Designing a minibinder against NrdR

The target is the bacterial transcriptional repressor NrdR.

Target sequence: MKCPYCGFEEQKVLDSRPAREGEAIRRRRECVACSRRFTTFEEPERPRLFVVKRDGTREEFSRDKCLNSMLIACRKRGVGVDILRETVERIERDLFQEYEDEVTSQCIGDRVLQQLFAIDSVAYVRFASVYKEFETVGDFKQVIETMVQDPGVGRQALGVGESAL

Starting binder sequence: QKKKYTPKDILELLFSAIPSPVYKKNGSDKVLEIEDEFDDEIDKVDPKDQLEVFEKFLKKFLKEFGLEDLFDEIVEVAKELLKLV

This is the structural model for those sequences.
């Protein structure tokens, strides 16, 4: 590989060890031309997962964007950030197992809603309102009505909203 | 998961939903401020006055963001949801 300092393409490896919980190999390298040292991480190539939005646009799935959406929904609710991080990691892991290249924003939104229903009902309703957007007041009525009448069924009945994802 | 909802719970859920899309787009501290004021006031009144408090703060929110045309429809939805509890 190219030395980041002088561009010479030969180095010696000084040290190699597991990193990132065994998911990568950390290598300490020394350039044979300039003697400067640098660190590299070697990881398996992973296919990127793309989110297909309602309007047909595509963007790469972002763990941070998903987490931020949940944090906004949980504002003032006393839900721990670590709980939300673990939830996003679980959603991400499931998506990578079930999809090769693409997933709809609707699918991600539905999974987030399923998790928020178990975590906090106010956060669930806040996320659903953003997910469905202000297209009709009836959408808000339907979400809350379903929750009140049959909490077990309400976890799935939300229509399409794309702005949160 | 058989949660029993009170009239106050319904109004709080509905008032949490309606401002959230505006907060997402604008990030306005005004949305958070109005939500806080509603949460404080709704706790202080008798159950029979809770709908009036909801209408007061809904009107304040809708006026702040130019959505006054939605007032009557949202209040109608609130009244319909309150019949379920």
């Amino acid at each position: 590989m190219k030395c980041p300092y002088c561009g010479f393409e030969e180095q010696k490896v000084l040290d190699s060890r597991p990193a990132r919980e065994g998911e990568a190999i950390r290598r300490r390298r020394e350039c044979v031309a300039c003697s400067r040292r640098f660190t590299t991480f070697e990881e398996p190539e992973r296919p990127r997962l793309f989110v297909v939005k309602r309007d047909g646009t595509r963007e790469e799935f972002s763990r941070d964007k998903c987490l931020n959406s949940m944090l906004i929904a949980c504002r003032k609710r006393g839900v721990g950030v670590d709980i939300l991080r673990e939830t996003v990691e679980r959603i991400e892991r499931d998506l990578f197992q079930e999809y090769e290249d693409e997933v709809t924003s609707q699918c991600i939104g539905d999974r987030v809603l399923q998790q928020l229903f178990a975590i906090d009902s106010v956060a669930y309703v806040r996320f659903a309102s953003v997910y469905k957007e202000f297209e009709t007041v009836g959408d808000f009525k339907q979400v809350i009505e379903t929750m009140v009448q049959d909490p077990g069924v309400g976890r799935q009945a939300l229509g399409v909203g794309e702005s949160a994802l | 998961q058989k949660k029993k909802y009170t009239p106050k719970d319904i109004l709080e859920l509905l008032f949490s939903a309606i401002p959230s899309p505006v907060y997402k787009k604008n990030g306005s501290d005004k949305v958070l401020e109005i939500e806080d004021e509603f949460d404080d006031e709704i706790d202080k009144v008798d159950p029979k006055d809770q709908l009036e408090v909801f209408e007061k703060f809904l009107k304040k929110f809708l006026k702040e963001f130019g959505l006054e045309d939605l007032f009557d429809e949202i209040v109608e939805v609130a009244k319909e949801l309150l019949k379920l509890v």

All structures and binding outcomes described here come from computation, and none has been measured.

1. The first design combines p.Ala17Gly, p.Pro21Ala, p.Tyr23Ala and p.Asp29Lys. In the starting binder, our baseline, Ala17 on helix 1 rests against target Val125 and Phe140, Pro21 and Tyr23 only graze NrdR, and Asp29 makes no lasting contact. The modelled interface is about as good as before. The pose shifts and Ala21 meets target Phe134 and Phe140, perhaps offsetting looser contact at Gly17. The baseline stays.

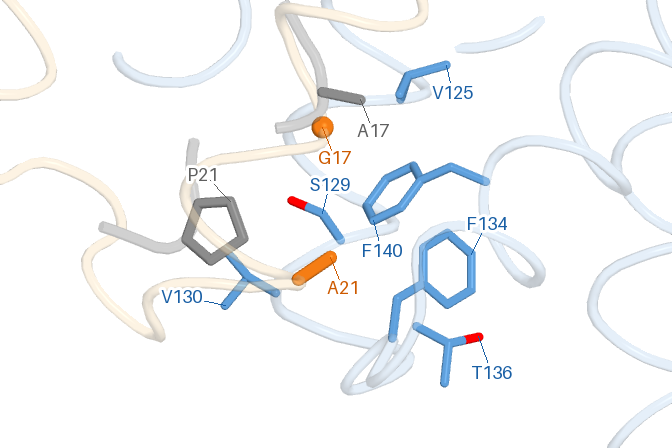
Replacements p.Ala17Gly and p.Pro21Ala (old side chains gray, new orange) with target Val125, Phe134 and Phe140 (blue). In every panel, a dashed line is a polar contact in that particular model; the text follows the consensus of the predictions, so the two can differ.

2. Next, p.Ala17Asn and p.Asp36Trp alter that same alanine and a helix 2 aspartate paired with target Lys76. The calculation strongly disfavors this design. No reliable pose emerges; crowding at position 17 is plausible, but the bulky tryptophan could also be responsible.

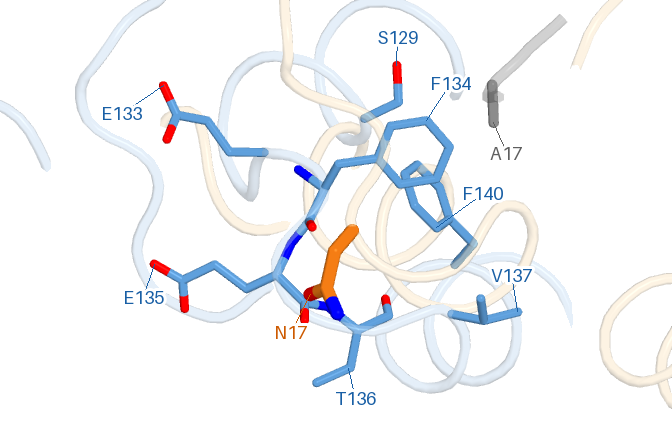
Replacement p.Ala17Asn, laid onto the baseline pose, near target Ser129, Phe134 and Phe140.

3. This design joins p.Ile10Val and p.Leu84Lys to p.Ala17Gly and p.Tyr23Ala. Binder Ile10 touches target Val148, while Leu84 on helix 4 lies against target Glu145 and Gln149. The combination is predicted to bind worse. Its placement is uncertain, possibly because several nonpolar contacts are weakened at once.

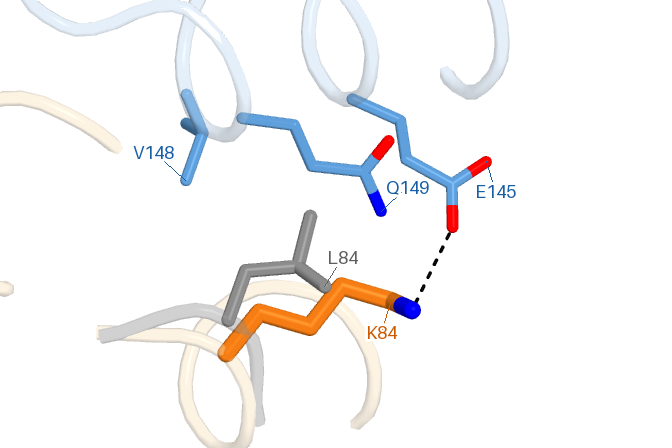
Replacement p.Leu84Lys beside target Glu145, Val148 and Gln149.

4. On its own, p.Tyr23Glu puts an acid in place of a ring that just brushes target Ile72. The replacement is computed to be unfavorable. The binder has no dependable pose, and so faint an original contact does not explain the result.

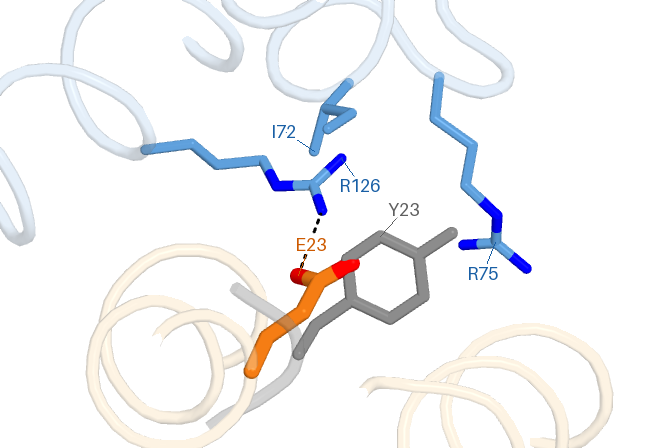
Replacement p.Tyr23Glu with target Ile72, Arg75 and Arg126.

5. Here p.Lys24Tyr, p.Glu35Leu, p.Val77Leu and p.Leu84Met come together. Binder Lys24 touches target Val130, Glu35 pairs with target Arg75 and Lys76, and Val77 and Leu84 line the target helix spanning Val137 to Gln149. The modelled interface deteriorates. New contacts cannot be assigned, though losing the charge of Glu35 is a reasonable suspect.

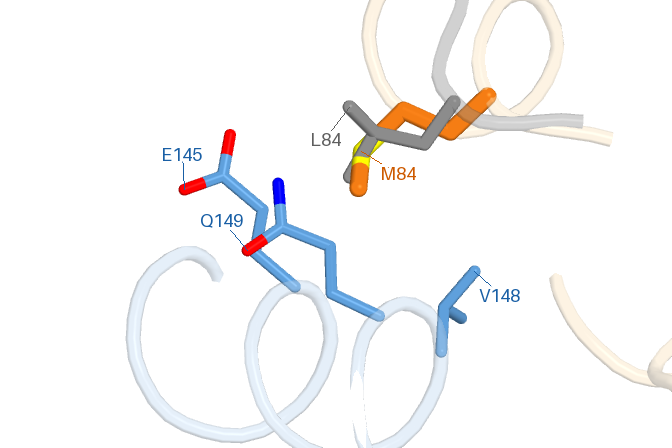
Replacement p.Leu84Met near target Glu145, Val148 and Gln149.

6. The replacements are p.Leu13Met, p.Ser16Gly, p.Ala17Gly and p.Val77Thr. Binder Leu13 sits against target Ser121, Val122 and Val125, Ser16 skims the surface beside Ala17, and Val77 contacts target Val137 and Lys141. The set is predicted to be severely damaging. No convincing pose remains; adjacent glycines may loosen helix 1, and threonine adds polarity to a nonpolar contact.

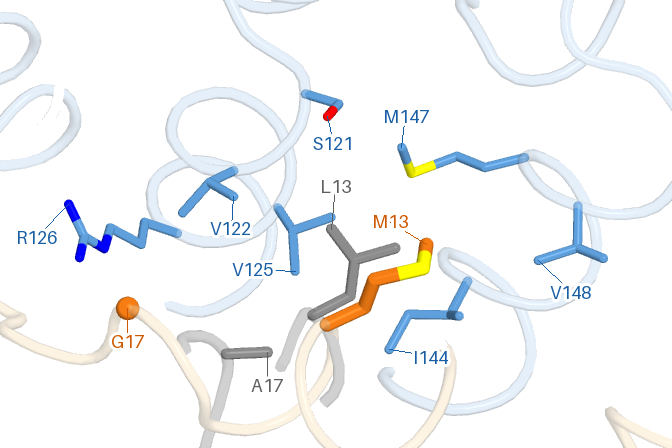
Replacements p.Leu13Met and p.Ala17Gly, laid onto the baseline pose, with target Ser121, Val122 and Val125.

7. With p.Lys24His, only the helix 1 lysine lying against target Val130 changes. The modelled interface improves greatly, and this design becomes the baseline. His24 touches the same valine, so its contacts do not account for the gain. A compact, largely neutral ring may suit that nonpolar neighbor better than a flexible cation.

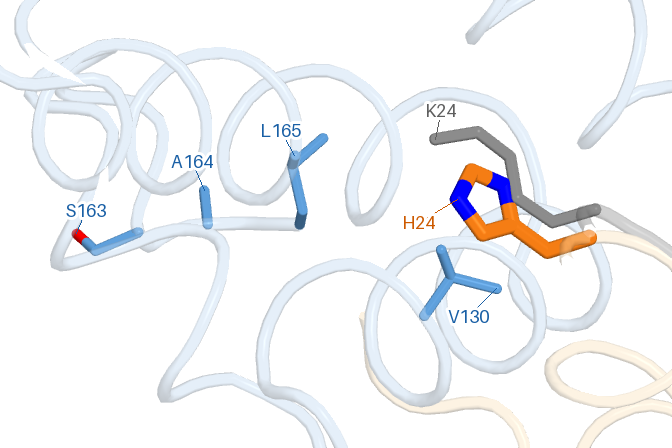
Replacement p.Lys24His beside target Val130.

8. This design pairs p.Pro21Val with p.Asp39Asn. In the baseline, Pro21 contacts target Ser129 and Phe140, while Asp39 hardly reaches target Lys76. The pair is predicted to be advantageous and is carried forward. Val21 keeps both partners, Asn39 has no stable contact, and binder Asp36 gains a salt bridge to target Arg75, although some packing elsewhere is lost. Valine may fit better or relieve the strain of a helical proline, but neither replacement is isolated.

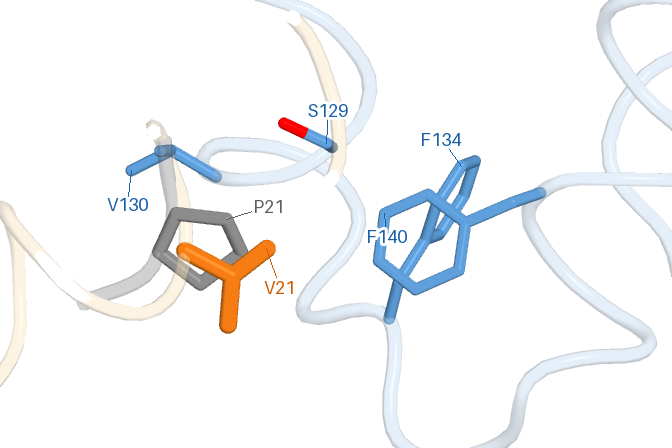
Replacement p.Pro21Val with target Ser129, Val130, Phe134 and Phe140.

9. The replacement p.Glu35Asp shortens the helix 2 acid that now bridges target Arg75 and Arg126. The design is predicted to bind much worse. Both salt bridges survive, but binder Ala17 leaves target Val125, and target Lys76 switches from binder Asp36 to Asp40. The shorter reach may pull the binder out of its preferred seating.

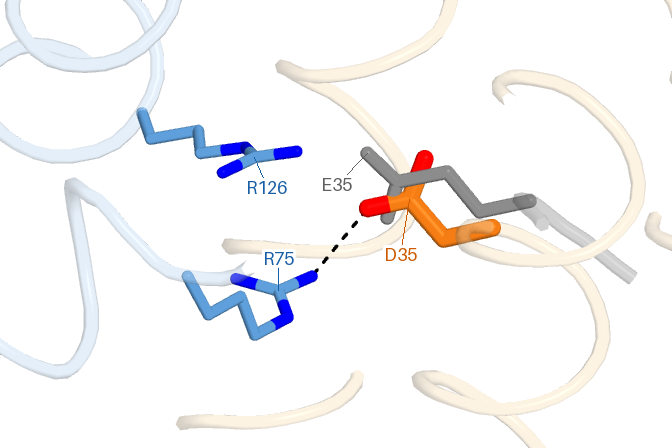
Replacement p.Glu35Asp with target Arg75 and Arg126.

10. In p.Val21Ala, the valine lying against target Ser129 and Phe140 is trimmed to a methyl side chain. The calculation disfavors it. Ala21 retains only the phenylalanine contact, and binder Ala17 loses target Val125, suggesting that valine's bulk helps seat helix 1.

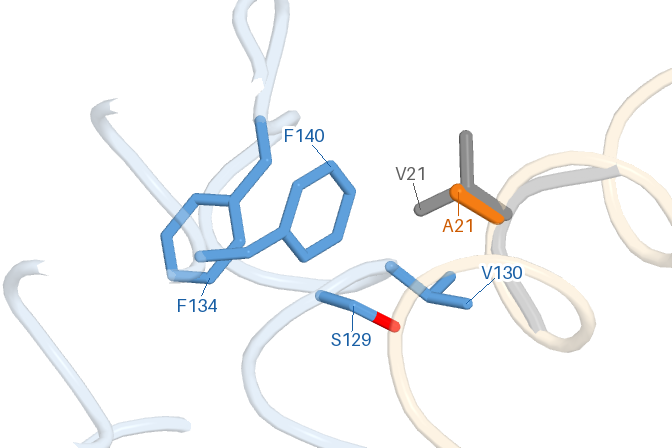
Replacement p.Val21Ala near target Ser129 and Phe140.

11. Now p.Lys4Pro, p.Glu12Met, p.Ala17Gly and p.Pro19Ala are combined. Of the old residues, only Ala17 engages NrdR consistently, touching target Val125 and Phe140 and hydrogen bonding through its backbone to target Ser129. The set is computed to be favorable and becomes the baseline. Gly17 keeps the hydrogen bond, Met12 grazes target Arg77, and Ala19 stays clear. In the binder's N-terminal loop, Pro4 lies along target Gly154 to Gln156, and Gln1 and Lys2 gain contacts. Either that loop or a more regular helix 1 could contribute.

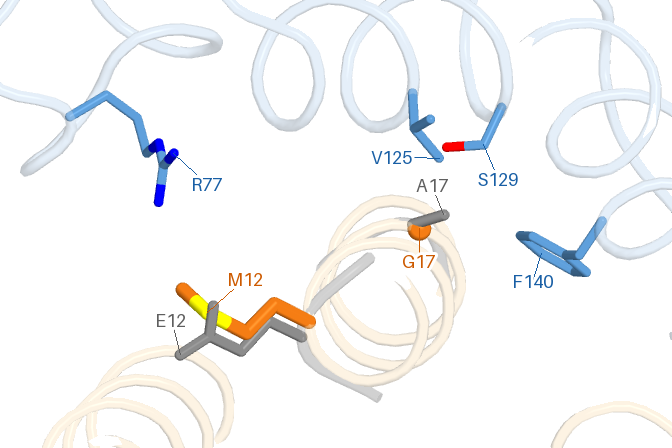
Replacements p.Ala17Gly and p.Glu12Met with target Arg77, Val125, Ser129 and Phe140.

12. The replacement p.Ile18Leu moves the branch point of a helix 1 side chain touching target Phe140. It is predicted to be tolerated, without gain, and is not retained. Leu18 meets the same ring, which apparently accepts either aliphatic shape.

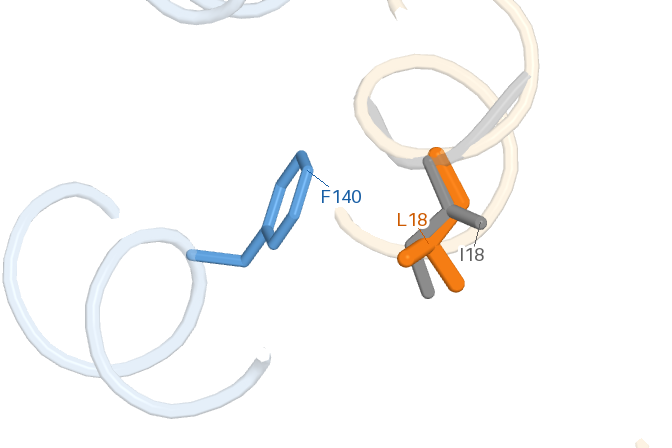
Replacement p.Ile18Leu beside target Phe140.

13. This design carries p.Tyr5Leu, p.Ile10Thr, p.Glu35Arg and p.Leu70Tyr. Binder Tyr5 hydrogen bonds to target Ser121 and nestles against target Met147, Val148 and Val153; Glu35 bridges target Arg75 and Arg126; Ile10 and Leu70 make only glancing contact. The modelled interface deteriorates sharply. Leu5 loses the hydrogen bond and some packing, while Arg35 brings positive charge close to both arginines. Repulsion is a likely contributor, though its share cannot be separated.

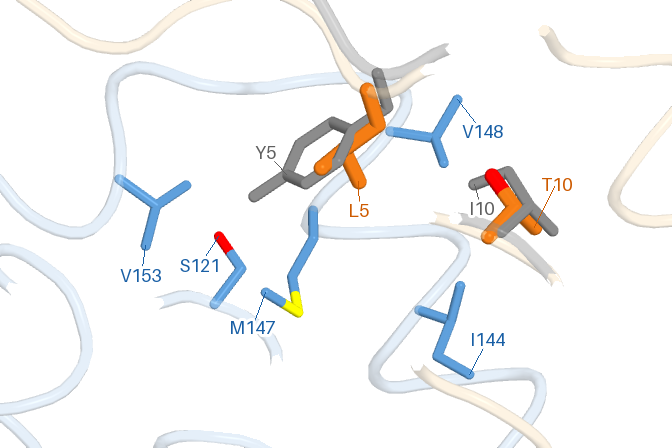
Replacements p.Tyr5Leu and p.Ile10Thr with target Ser121, Ile144, Met147 and Val148.

14. With p.Lys2Pro, the binder's N-terminal loop exchanges a residue that hydrogen bonds to target Phe117, Ser121, Gly152 and Gly154. Predicted binding is essentially unchanged, and the baseline stands. Pro2 rests on target Arg155 instead, and binder Gln1 and Pro4 shed contacts, so this network probably matters less than its appearance suggests.

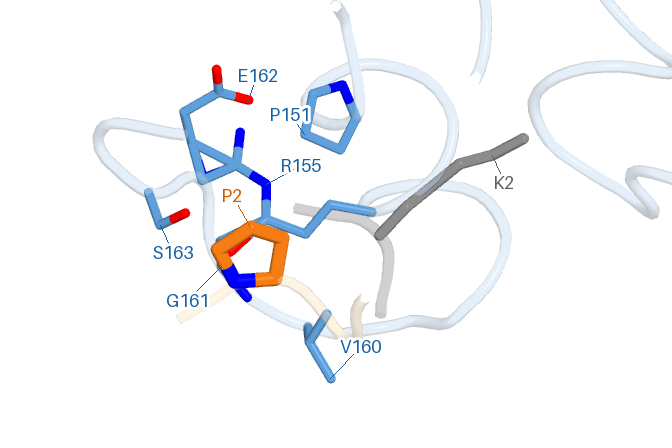
Replacement p.Lys2Pro, with the old binder laid onto the new pose, near target Pro151 and Arg155.

15. Here p.Lys3Gln accompanies p.Leu32Tyr, p.Asp36Phe and p.Glu80Phe. Binder Lys3 brushes a target loop, Leu32 touches target Arg75, Asp36 pairs with target Arg75 and Lys76, and Glu80 with target Lys141. The result is computed to be highly unfavorable. All three rings contact NrdR, but the salt bridges disappear, along with some N-terminal contacts. Aromatic bulk may be a poor substitute for acids facing these basic residues.

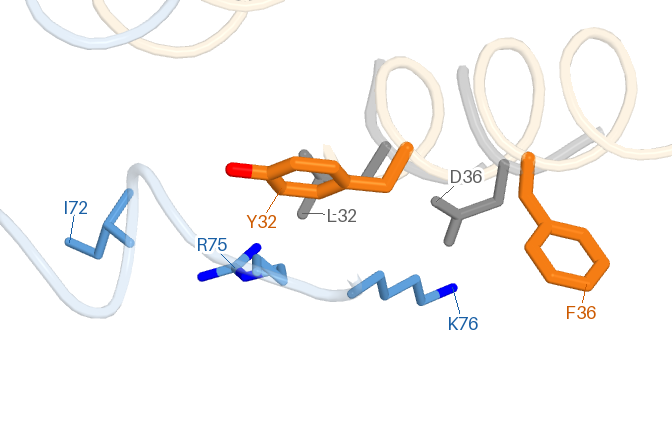
Replacements p.Asp36Phe and p.Leu32Tyr with target Ile72, Arg75 and Lys76.

16. Alone, p.Asp36Gln neutralizes the acid paired with target Arg75 and Lys76. The calculation shows no real preference, so Asp36 stays. Gln36 merely grazes the lysine, implying that these salt bridges are dispensable and that their loss alone is unlikely to explain design 15.

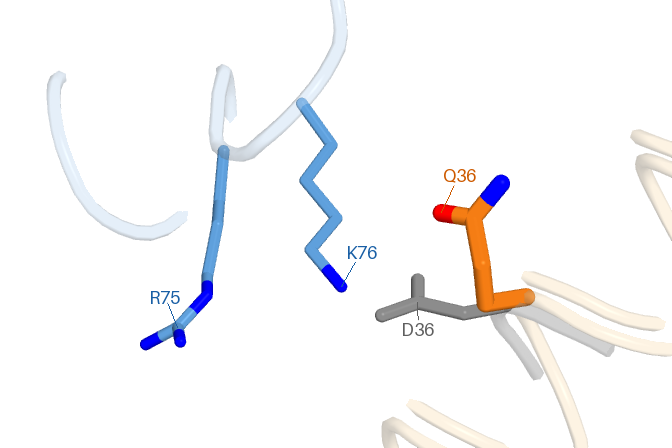
Replacement p.Asp36Gln beside target Arg75 and Lys76.

17. The pair p.Lys2Asn and p.Leu13Glu alters the hydrogen-bonding loop lysine and a leucine surrounded by target Ser121, Val122, Val125, Ile144 and Met147. It is predicted to be damaging. Asn2 loses the loop's hydrogen bonds, while Glu13 bonds to the serine and loses the methionine. Since position 2 tolerates proline, placing a charge in this mostly hydrophobic pocket is the likelier cause.

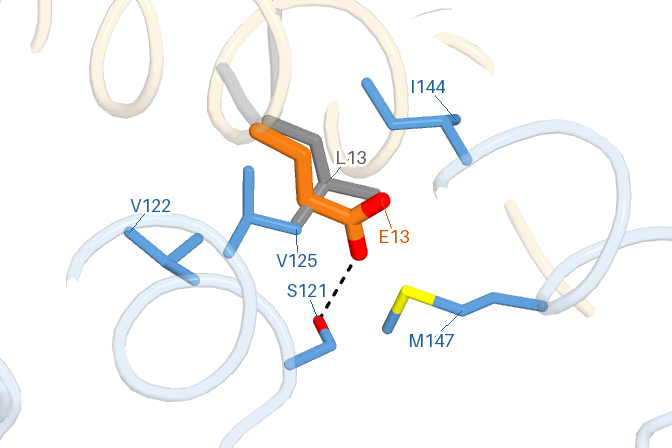
Replacement p.Leu13Glu among target Ser121, Val122, Val125, Ile144 and Met147.

The best design overall is design 11, which carries p.Lys4Pro, p.Glu12Met, p.Ala17Gly, p.Pro19Ala, p.Pro21Val, p.Lys24His and p.Asp39Asn. Its interface is modelled with confidence, and it is predicted to bind far better than the starting binder.

Final binder sequence: QKKPYTPKDILMLLFSGIASVVYHKNGSDKVLEIEDEFNDEIDKVDPKDQLEVFEKFLKKFLKEFGLEDLFDEIVEVAKELLKLV

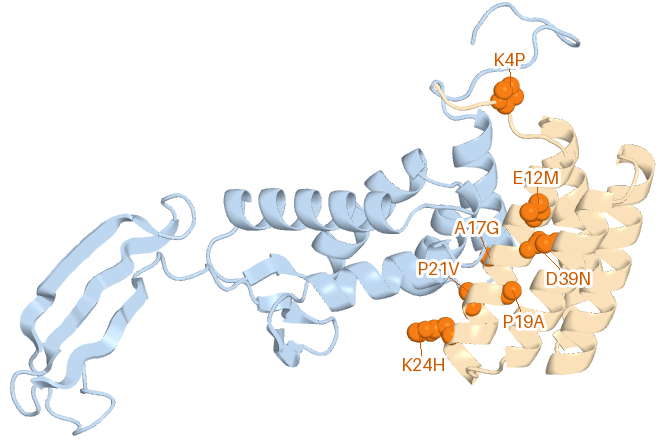
The final complex, with the target pale blue, the binder pale orange and side chains that differ from the start as orange spheres.

The predictions favor a binder whose helix 1 covers NrdR's nonpolar surface around Val125, Val130, Phe140 and Ile144. That means aliphatic side chains at binder positions 13, 14 and 18, a small residue at 17, valine over alanine at 21, and histidine over lysine at 24, the clearest single gain. Binder Tyr5 and helix 4 residues Ile74, Val77, Leu81 and Leu84 extend the packing, though none is tested alone. Facing target Arg75 and Arg126, the calculation prefers the full reach of glutamate at binder position 35, while positions 2 and 36 allow some latitude.

The predictions argue against aspartate at binder position 35 and glutamate at 23. Less certainly, because the evidence comes from combined replacements, they also disfavor removing or reversing the charge at 35, burying an acid at 13, placing consecutive glycines in helix 1, and trading interface acids for aromatic rings.